A glutamate on a strand of the target, an endonuclease from Bacteroidota, places a charged side chain just ahead of a run of hydrophobic residues. This strand, with the helix and loops nearby, forms the site for an antibody Fv.

The target sequence is: MKYYVYVLKSTMIEKHYVGFSTNVPRRLREHNAGKNRSTKPYRPYEILFIEAFDNKEGALSREKFLKSGQGREYIKKASWRNPPEADRLNTSPPMAGRI

The starting Fv is: VH: EVQLLESGGGLVQPGGSLRLSCAASGFTSSARIMSWVRQAPGKGLEWVSSIYTSFEFIYYADSVKGRFTISRDNSKNTLYLQMNSLRAEDTAVYYCARPDAYYSGSLNPLDVWGQGTTVTVSS VL: QAVLTQPASLSASPGASASLTCTLRSGDSDLPYWMYWYQQKPGSPPQYLLRYLNDSHKQQGSGVPSRFSGSKDASANAGILLISGLQSEDEADYYCMIWDFLIIVFGGGTKLTVL

Computed backbone of the complex, before any changes:
């Protein structure tokens, strides 16, 4: 059985949700159906990335990291590396944080 | 910038098989989703199948389930569509499509398209 | 299962505006959705135009003129593509699209004629 740590991104604002599940598509459907108070106002959400683990302990440790301050920076870097040119902040806010 | 080129189309009899390829070239990272979209002569666009970067996230249109198999080879930046038990209604131009490589997330527009490859299923 | 319905054809004069509708019927009412729009000219693949969630959340495709814009009619549960200042090159087929969770749904398309 595989365990997944997943990061959802709001398509409306800069907001992420970190979760743990054995069934990520079901969780995404639940979030976008409005079944979670913290994600409901900023729907629809999309999957930013998913990480698979062979054991629960590894997944829980990774989830804890991604919810930390360092984890938020990791998530920010993952989002920043992929923006299309038209959707990018024109280097002002993200470039200020790169040094 | 990413460019997509489909190949493997052709004429085939009903019940036959074809394997389509979509080779990606140009600069950048892998997309989080790649899709096949087809268009029958004089008809509209029909989504066929999508694959996410993880192979356990594969989806098919009801019209092709059990007959078509989507896959990809990350080492070759190539998307495949294995089409079995072909029917006359599968006759179409088949496009591969994906988000630009700079998009994050899974609900992005399909803004990179190939030119398509033609499949004709005729007795 | 979500279904998108578009009128088969629409005509308008050069310099006028065209309003292309795309009506969503879904079993899950109240789900917010991004409406995506594509233009297709004969012999070419579709080209992404724009997407629209609401007036505060929308995105224009790269190089797409500002005379193309999106909106919604909530009472009809419909997305709208507005093309103002119509030009002869705007004559094309137009498709709406949504994500129904992790699958894609296209509308049947509208042929826009500019005369």
């Amino acid at each position: 059985m595989k365990y997944y740590v997943y990061v959802l991104k709001s398509t409306m604002i800069e907001k992420h949700y970190v979760g743990f599940s054995t069934n990520v598509p079901r969780r995404l459907r639940e979030h976008n159906a409005g079944k979670n108070r913290s994600t409901k106002p900023y729907r629809p959400y999309e999957i930013l990335f998913i990480e698979a683990f062979d054991n629960k302990e590894g997944a829980l440790s990774r989830e804890k990291f991604l919810k930390s301050g360092q984890g938020r920076e990791y998530i920010k870097k993952a989002s920043w590396r992929n923006p299309p040119e038209a959707d990018r902040l024109n280097t002002s806010p993200p470039m200020a944080g790169r040094i | 910038e990413v460019q997509l080129l489909e190949s493997g189309g052709g004429l085939v009899q009903p019940g036959g098989s074809l394997r389509l390829s979509c080779a990606a070239s140009g600069f950048t990272s892998s997309a989080r989703i790649m899709s096949w979209v087809r268009q029958a002569p004089g008809k509209g666009l029909e989504w066929v199948s999508s694959i996410y970067t993880s192979f356990e996230f594969i989806y098919y249109a009801d019209s092709v389930k059990g007959r078509f198999t989507i896959s990809r080879d990350n080492s070759k930046n190539t998307l495949y569509l294995q089409m079995n038990s072909l029917r006359a209604e599968d006759t179409a131009v088949y496009y591969c499509a994906r988000p630009d490589a700079y998009y994050s997330g899974s609900l992005n527009p399909l803004d990179v398209w190939g030119q398509g490859t033609t499949v004709t299923v005729s007795s | 299962q979500a279904v998108l319905t578009q009128p088969a054809s629409l005509s308008a004069s050069p310099g006028a505006s065209a309003s292309l509708t795309c009506t969503l019927r879904s079993g899950d009412s109240d789900l917010p959705y991004w409406m995506y729009w594509y233009q297709q000219k004969p012999g070419s693949p579709p080209q992404y135009l724009l997407r629209y969630l609401n007036d505060s959340h929308k995105q224009q495709g790269s190089g797409v003129p500002s005379r193309f814009s999106g909106s919604k009619d909530a009472s009809a549960n419909a997305g709208i593509l507005l093309i103002s200042g119509l030009q002869s090159e705007d004559e094309a087929d137009y498709y709406c699209m949504i994500w129904d969770f992790l699958i894609i749904v296209f509308g049947g398309g509208t042929k826009l004629t500019v005369l």

All structures here are models, and every effect on binding comes from a computed assessment of the interface rather than an experiment. Numbering is sequential along each chain. Antibody residues are marked heavy or light, and unmarked residues belong to the target.

In the starting model, CDR-H3 forms hydrogen bonds with that glutamate, E46, and with the backbone of I47. Heavy F57 lies against V24, P25 and I50. The light chain covers the helix from P25 to N32 and the loops bearing T11, M12, R43 and P44. Each step mutates the running best and is compared with it.

Step 1 makes heavy S29T in CDR-H1, where the serine has no lasting contact with the target. The variant ranks worse. It cannot be placed reliably on the target, and the contacts do not explain the cost of the added methyl group.

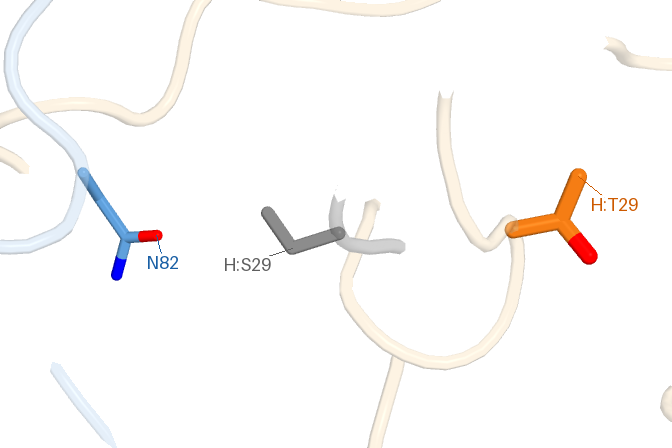
Heavy S29T is overlaid on the earlier pose near N82, with the old side chain gray, the new one orange and the target blue. These views use one predicted model apiece and draw its polar contacts as dashes; the discussion ignores those that don't recur across predictions.

Step 2, heavy S106L, replaces a CDR-H3 serine that hydrogen-bonds to E46 through its backbone and to the I47 backbone through its hydroxyl. The mutation is predicted to impair binding severely. No dependable pose emerges, but leucine lacks the hydroxyl and is probably too bulky to sit so close to the strand.

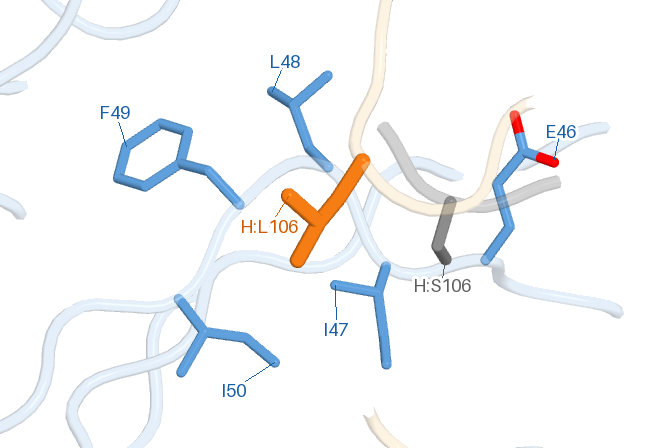
Heavy S106L is shown beside the target strand from E46 to I50.

In CDR-L1, light L31 rests against N32 of the helix, and step 3 exchanges it for its isomer with light L31I. This variant is predicted to bind better and becomes the running best. The isoleucine reaches A33 as well as N32, and the pose adjusts so that heavy F57 also meets Y4. Branching nearer the backbone may fit this part of the helix more closely.

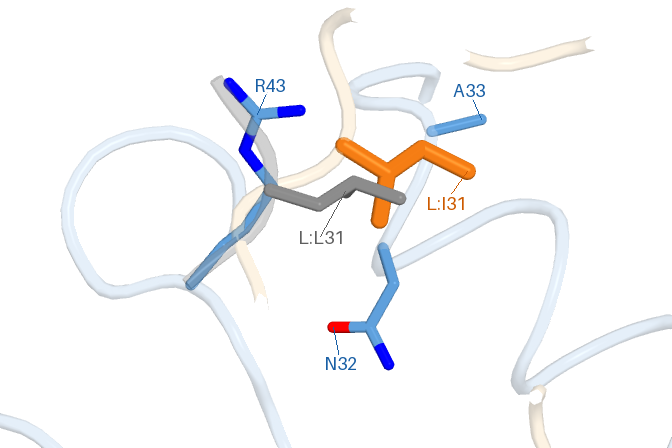
Light L31I is shown with N32, A33 and R43.

Step 4 introduces light F101D in CDR-L3, where the phenylalanine lies against R29. The change is computed to be favorable and is carried forward. In a shifted pose, the aspartate stays in contact with R29 and forms a salt bridge to it. Pairing with the arginine's charge probably offers more than the ring's packing alone.

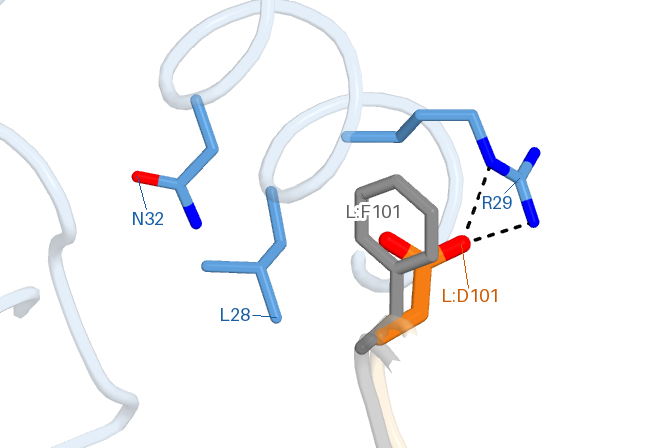
Light F101D appears alongside L28, R29 and N32.

Heavy R32 in CDR-H1 donates a hydrogen bond to the backbone of L48, and step 5 tests heavy R32K. The variant ranks better, so the lysine joins the running best. It makes the same hydrogen bond, while the pose moves and heavy F57 leaves P25. The slimmer side chain may be easier to accommodate, although the contacts show no clear reason for the gain.

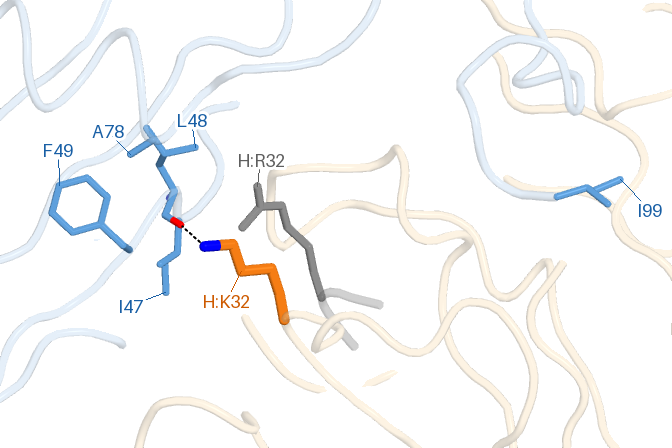
Heavy R32K is drawn with I47, L48, F49, A78 and I99.

Step 6, light D101F, restores phenylalanine in place of the aspartate paired with R29. The reversion is predicted to be harmful, and the aspartate stays. The ring touches P25, L28 and R29, but the salt bridge is gone. In the altered pose, heavy F55 meets I47, heavy Y102 meets P94, and heavy F57 trades Y4 for P25. Together with step 4, this suggests that the charge pair outweighs broader packing.

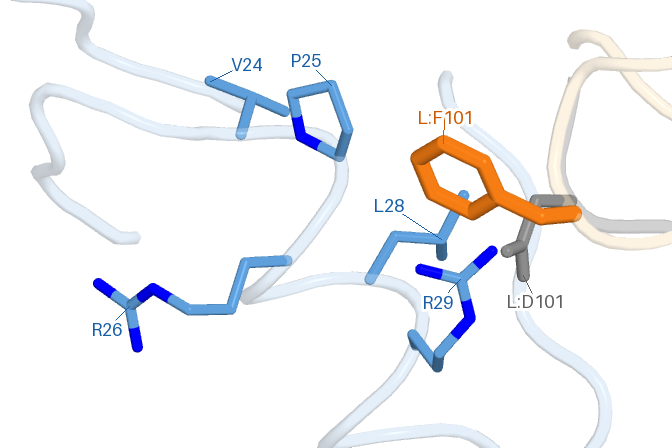
Light D101F is shown with V24, P25, R26, L28 and R29.

Step 7 makes heavy G105F at a CDR-H3 glycine that only grazes E46 and I47. The variant is predicted to bind far worse. The phenylalanine lies against I47 and F49 and forms a main-chain hydrogen bond with I47, while heavy S104 bonds to E46. However, heavy S106 loses its backbone bonds to E46 and I47, and heavy K32 loses its bond to L48. Making room for the ring appears to displace the loop along the strand, at a cost the new contacts do not repay.

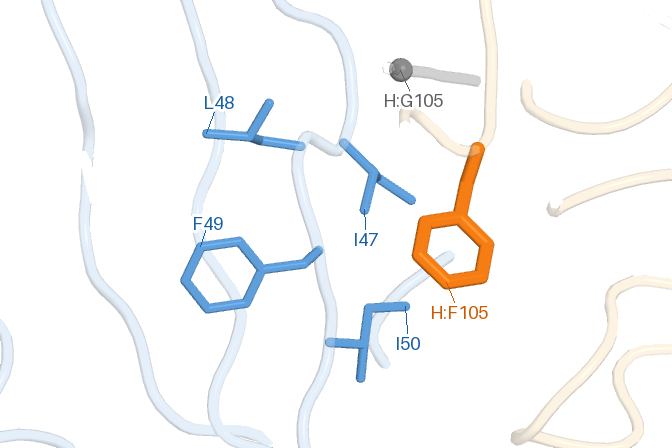
Heavy G105F is shown with I47 to I50, the earlier antibody superposed on the new pose.

Heavy D100, also in CDR-H3, has no persistent partner on the target, and step 8 removes its charge with heavy D100N. The mutation is computed to be unfavorable. The pose shifts, and the asparagine likewise finds no partner. The contacts leave this unexplained, though the aspartate may help to shape the loop.

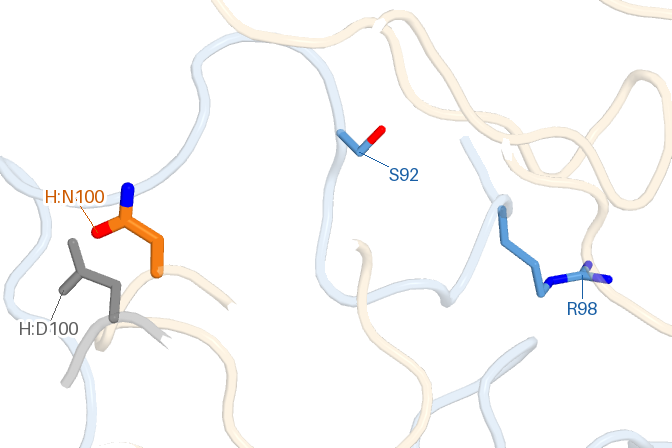
Heavy D100N is drawn with S92 and R98.

Step 9, heavy Y102G, removes a CDR-H3 side chain that brushes N82 and R98 in the running best. The loss is predicted to be harmless, but brings no gain and is not kept. In the adjusted pose, the glycine lightly touches N82, R88, L89 and N90, and heavy F57 regains P25. The tyrosine ring seems to contribute little.

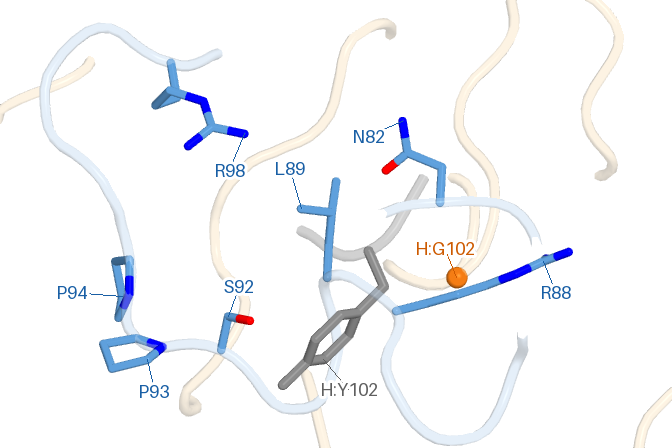
Heavy Y102G appears among target residues including N82, R88, L89 and R98.

Step 10 tests heavy L107H. This CDR-H3 leucine sits against P44 and E46, and its backbone hydrogen-bonds to E46. The variant ranks about the same, leaving the running best unchanged. Histidine retains the bond and the packing at E46 but loses P44, while a shift brings heavy F55 onto I47 and heavy F57 onto P25. These gains and losses may roughly cancel.

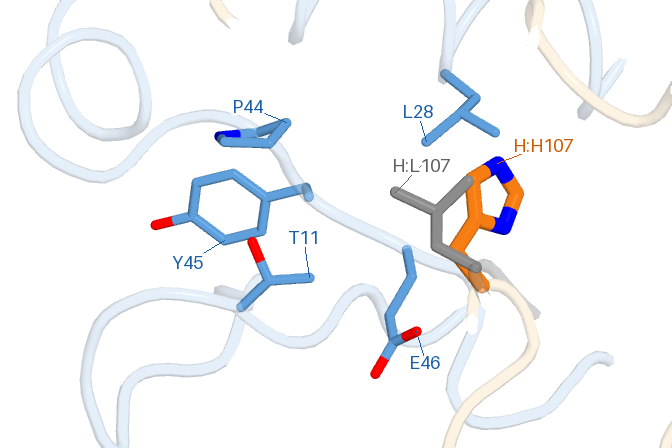
Heavy L107H is shown with T11, L28, P44, Y45 and E46.

Step 11, heavy L107F, puts a larger ring in place of the same leucine against P44 and E46. This variant is predicted to bind worse. The contacts with E46 persist, but the side chain meets Y45 instead of P44, and heavy F57 comes away from V24. Since histidine gives up P44 without penalty, the likelier cause is the bulk of phenylalanine and the accompanying change of pose.

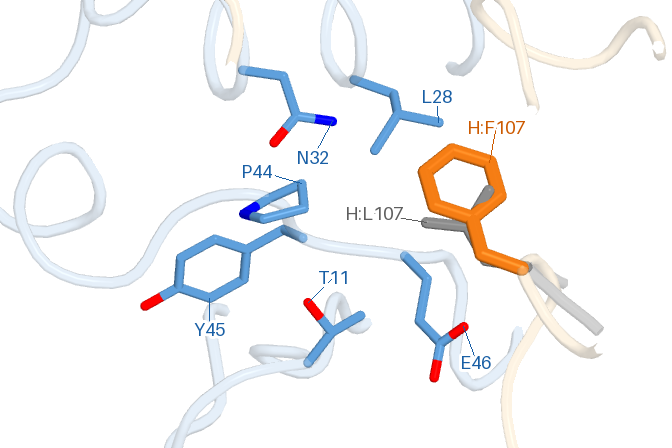
Heavy L107F is shown with T11, L28, N32 and P44 to E46.

Step 12 returns to the tyrosine that skims N82 and R98, removing only its hydroxyl with heavy Y102F. Predicted binding is essentially unchanged, and the tyrosine is retained. The phenylalanine settles against N82 as the pose shifts. As with glycine, the result suggests that little depends on this side chain.

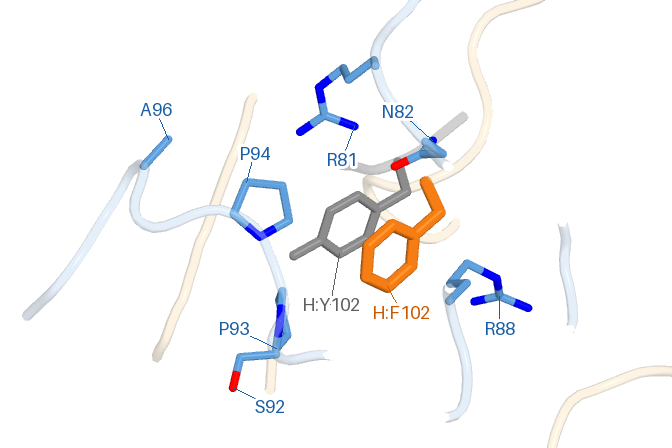
Heavy Y102F is drawn with target residues including R81, N82, R88 and P94.

Step 13 makes heavy S106Y. In the running best, the serine nestles against I47, bonds to the I47 backbone through both its hydroxyl and its main chain, and keeps its backbone bond to E46. The variant ranks far worse, and its placement on the target is uncertain. Tyrosine has a hydroxyl, but presumably carries it too far out to replace that of serine. Both this result and the leucine result point to a need for a small residue.

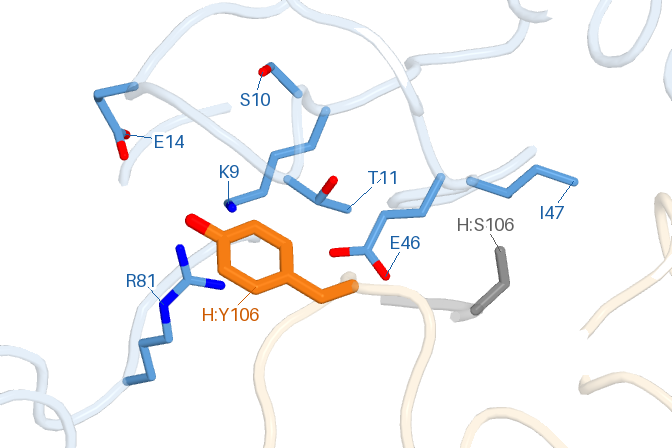
Heavy S106Y is overlaid on the earlier pose, with target residues including T11, E46 and I47.

Light L53 in CDR-L2 lies against M12 and P44, and step 14 introduces light L53D. The mutation is computed to be strongly unfavorable. No reliable pose is available, but a carboxylate beside methionine and proline would probably shed water without gaining a partner for its charge.

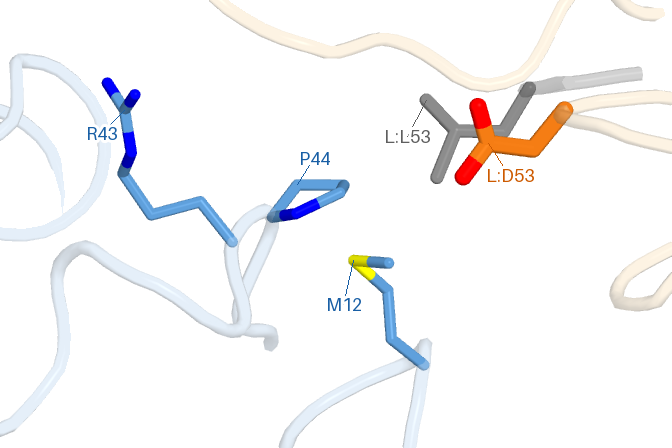
Light L53D appears with M12, R43 and P44.

Step 15, heavy Y52F, takes the hydroxyl from a CDR-H2 tyrosine that leans on I47. The change is predicted to impair binding. The pose moves, and the phenylalanine makes no consistent contact with the target. The hydroxyl may supply part of the contact or help to hold the ring in position.

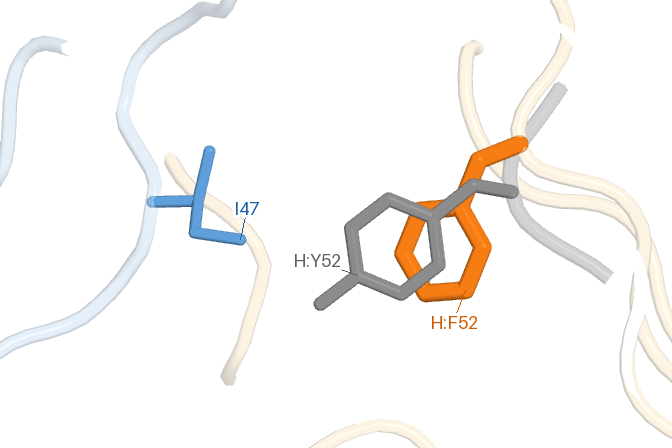
Heavy Y52F is shown with I47.

Step 16 makes light D28Y in CDR-L1, where the aspartate only just reaches A33. The variant ranks worse. The tyrosine finds no stable contact, although heavy F57 regains P25 in the shifted pose. The contacts offer no clear explanation, and an effect on loop shape is one possibility.

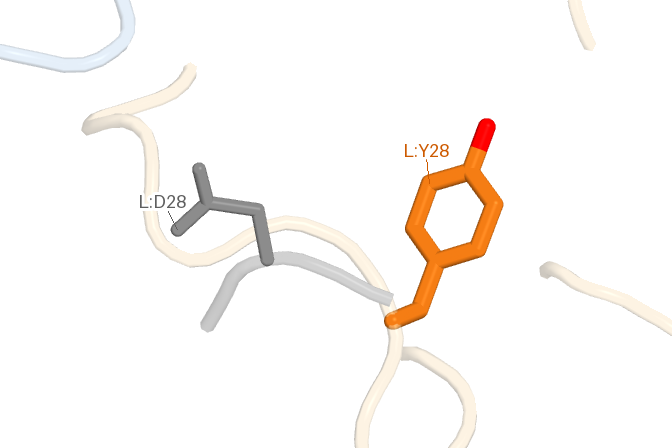
Light D28Y is shown with the earlier antibody superposed on the new pose and no target residue near enough to draw.

The best design overall is the one reached at step 5, carrying light L31I, light F101D and heavy R32K. It ranks far better than the start, and its interface is predicted with moderate confidence.

Its sequence is: VH: EVQLLESGGGLVQPGGSLRLSCAASGFTSSAKIMSWVRQAPGKGLEWVSSIYTSFEFIYYADSVKGRFTISRDNSKNTLYLQMNSLRAEDTAVYYCARPDAYYSGSLNPLDVWGQGTTVTVSS VL: QAVLTQPASLSASPGASASLTCTLRSGDSDIPYWMYWYQQKPGSPPQYLLRYLNDSHKQQGSGVPSRFSGSKDASANAGILLISGLQSEDEADYYCMIWDDLIIVFGGGTKLTVL

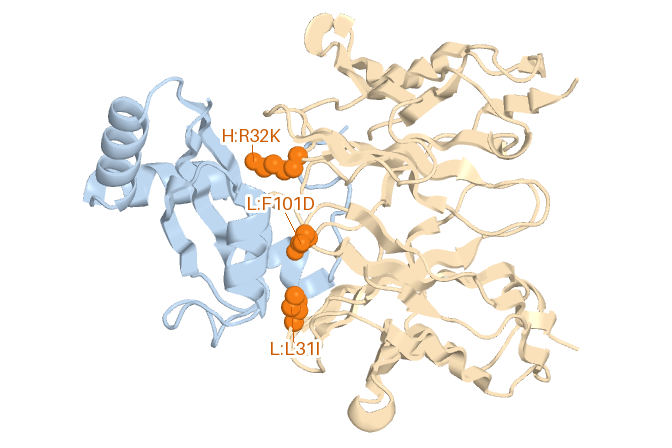
The whole final complex shows the target in pale blue, the antibody in pale orange and the side chains that differ from the start as orange spheres.

For this target, the predictions favor a binder that hydrogen-bonds closely along the strand from E46 to L48. That means glycine at heavy 105, serine at heavy 106, leucine or histidine at heavy 107, and lysine over arginine at heavy 32, with heavy Y52 against I47. At the helix, they favor an acidic residue at light 101 opposite R29 and isoleucine at light 31 against N32 and A33. The patch at M12 and P44 appears to want a nonpolar partner such as light L53. Heavy F55 and F57 and light W34, H57 and L102 add packing in the model but are untested, whereas heavy 102 tolerates both glycine and phenylalanine.

The predictions disfavor bulk at heavy 105 or 106, phenylalanine at heavy 52 or 107, a negative charge at light 53, and loss of the salt bridge to R29. They also call for caution at heavy S29, heavy D100 and light D28, where the mutations tried rank worse despite little or no contact with the target.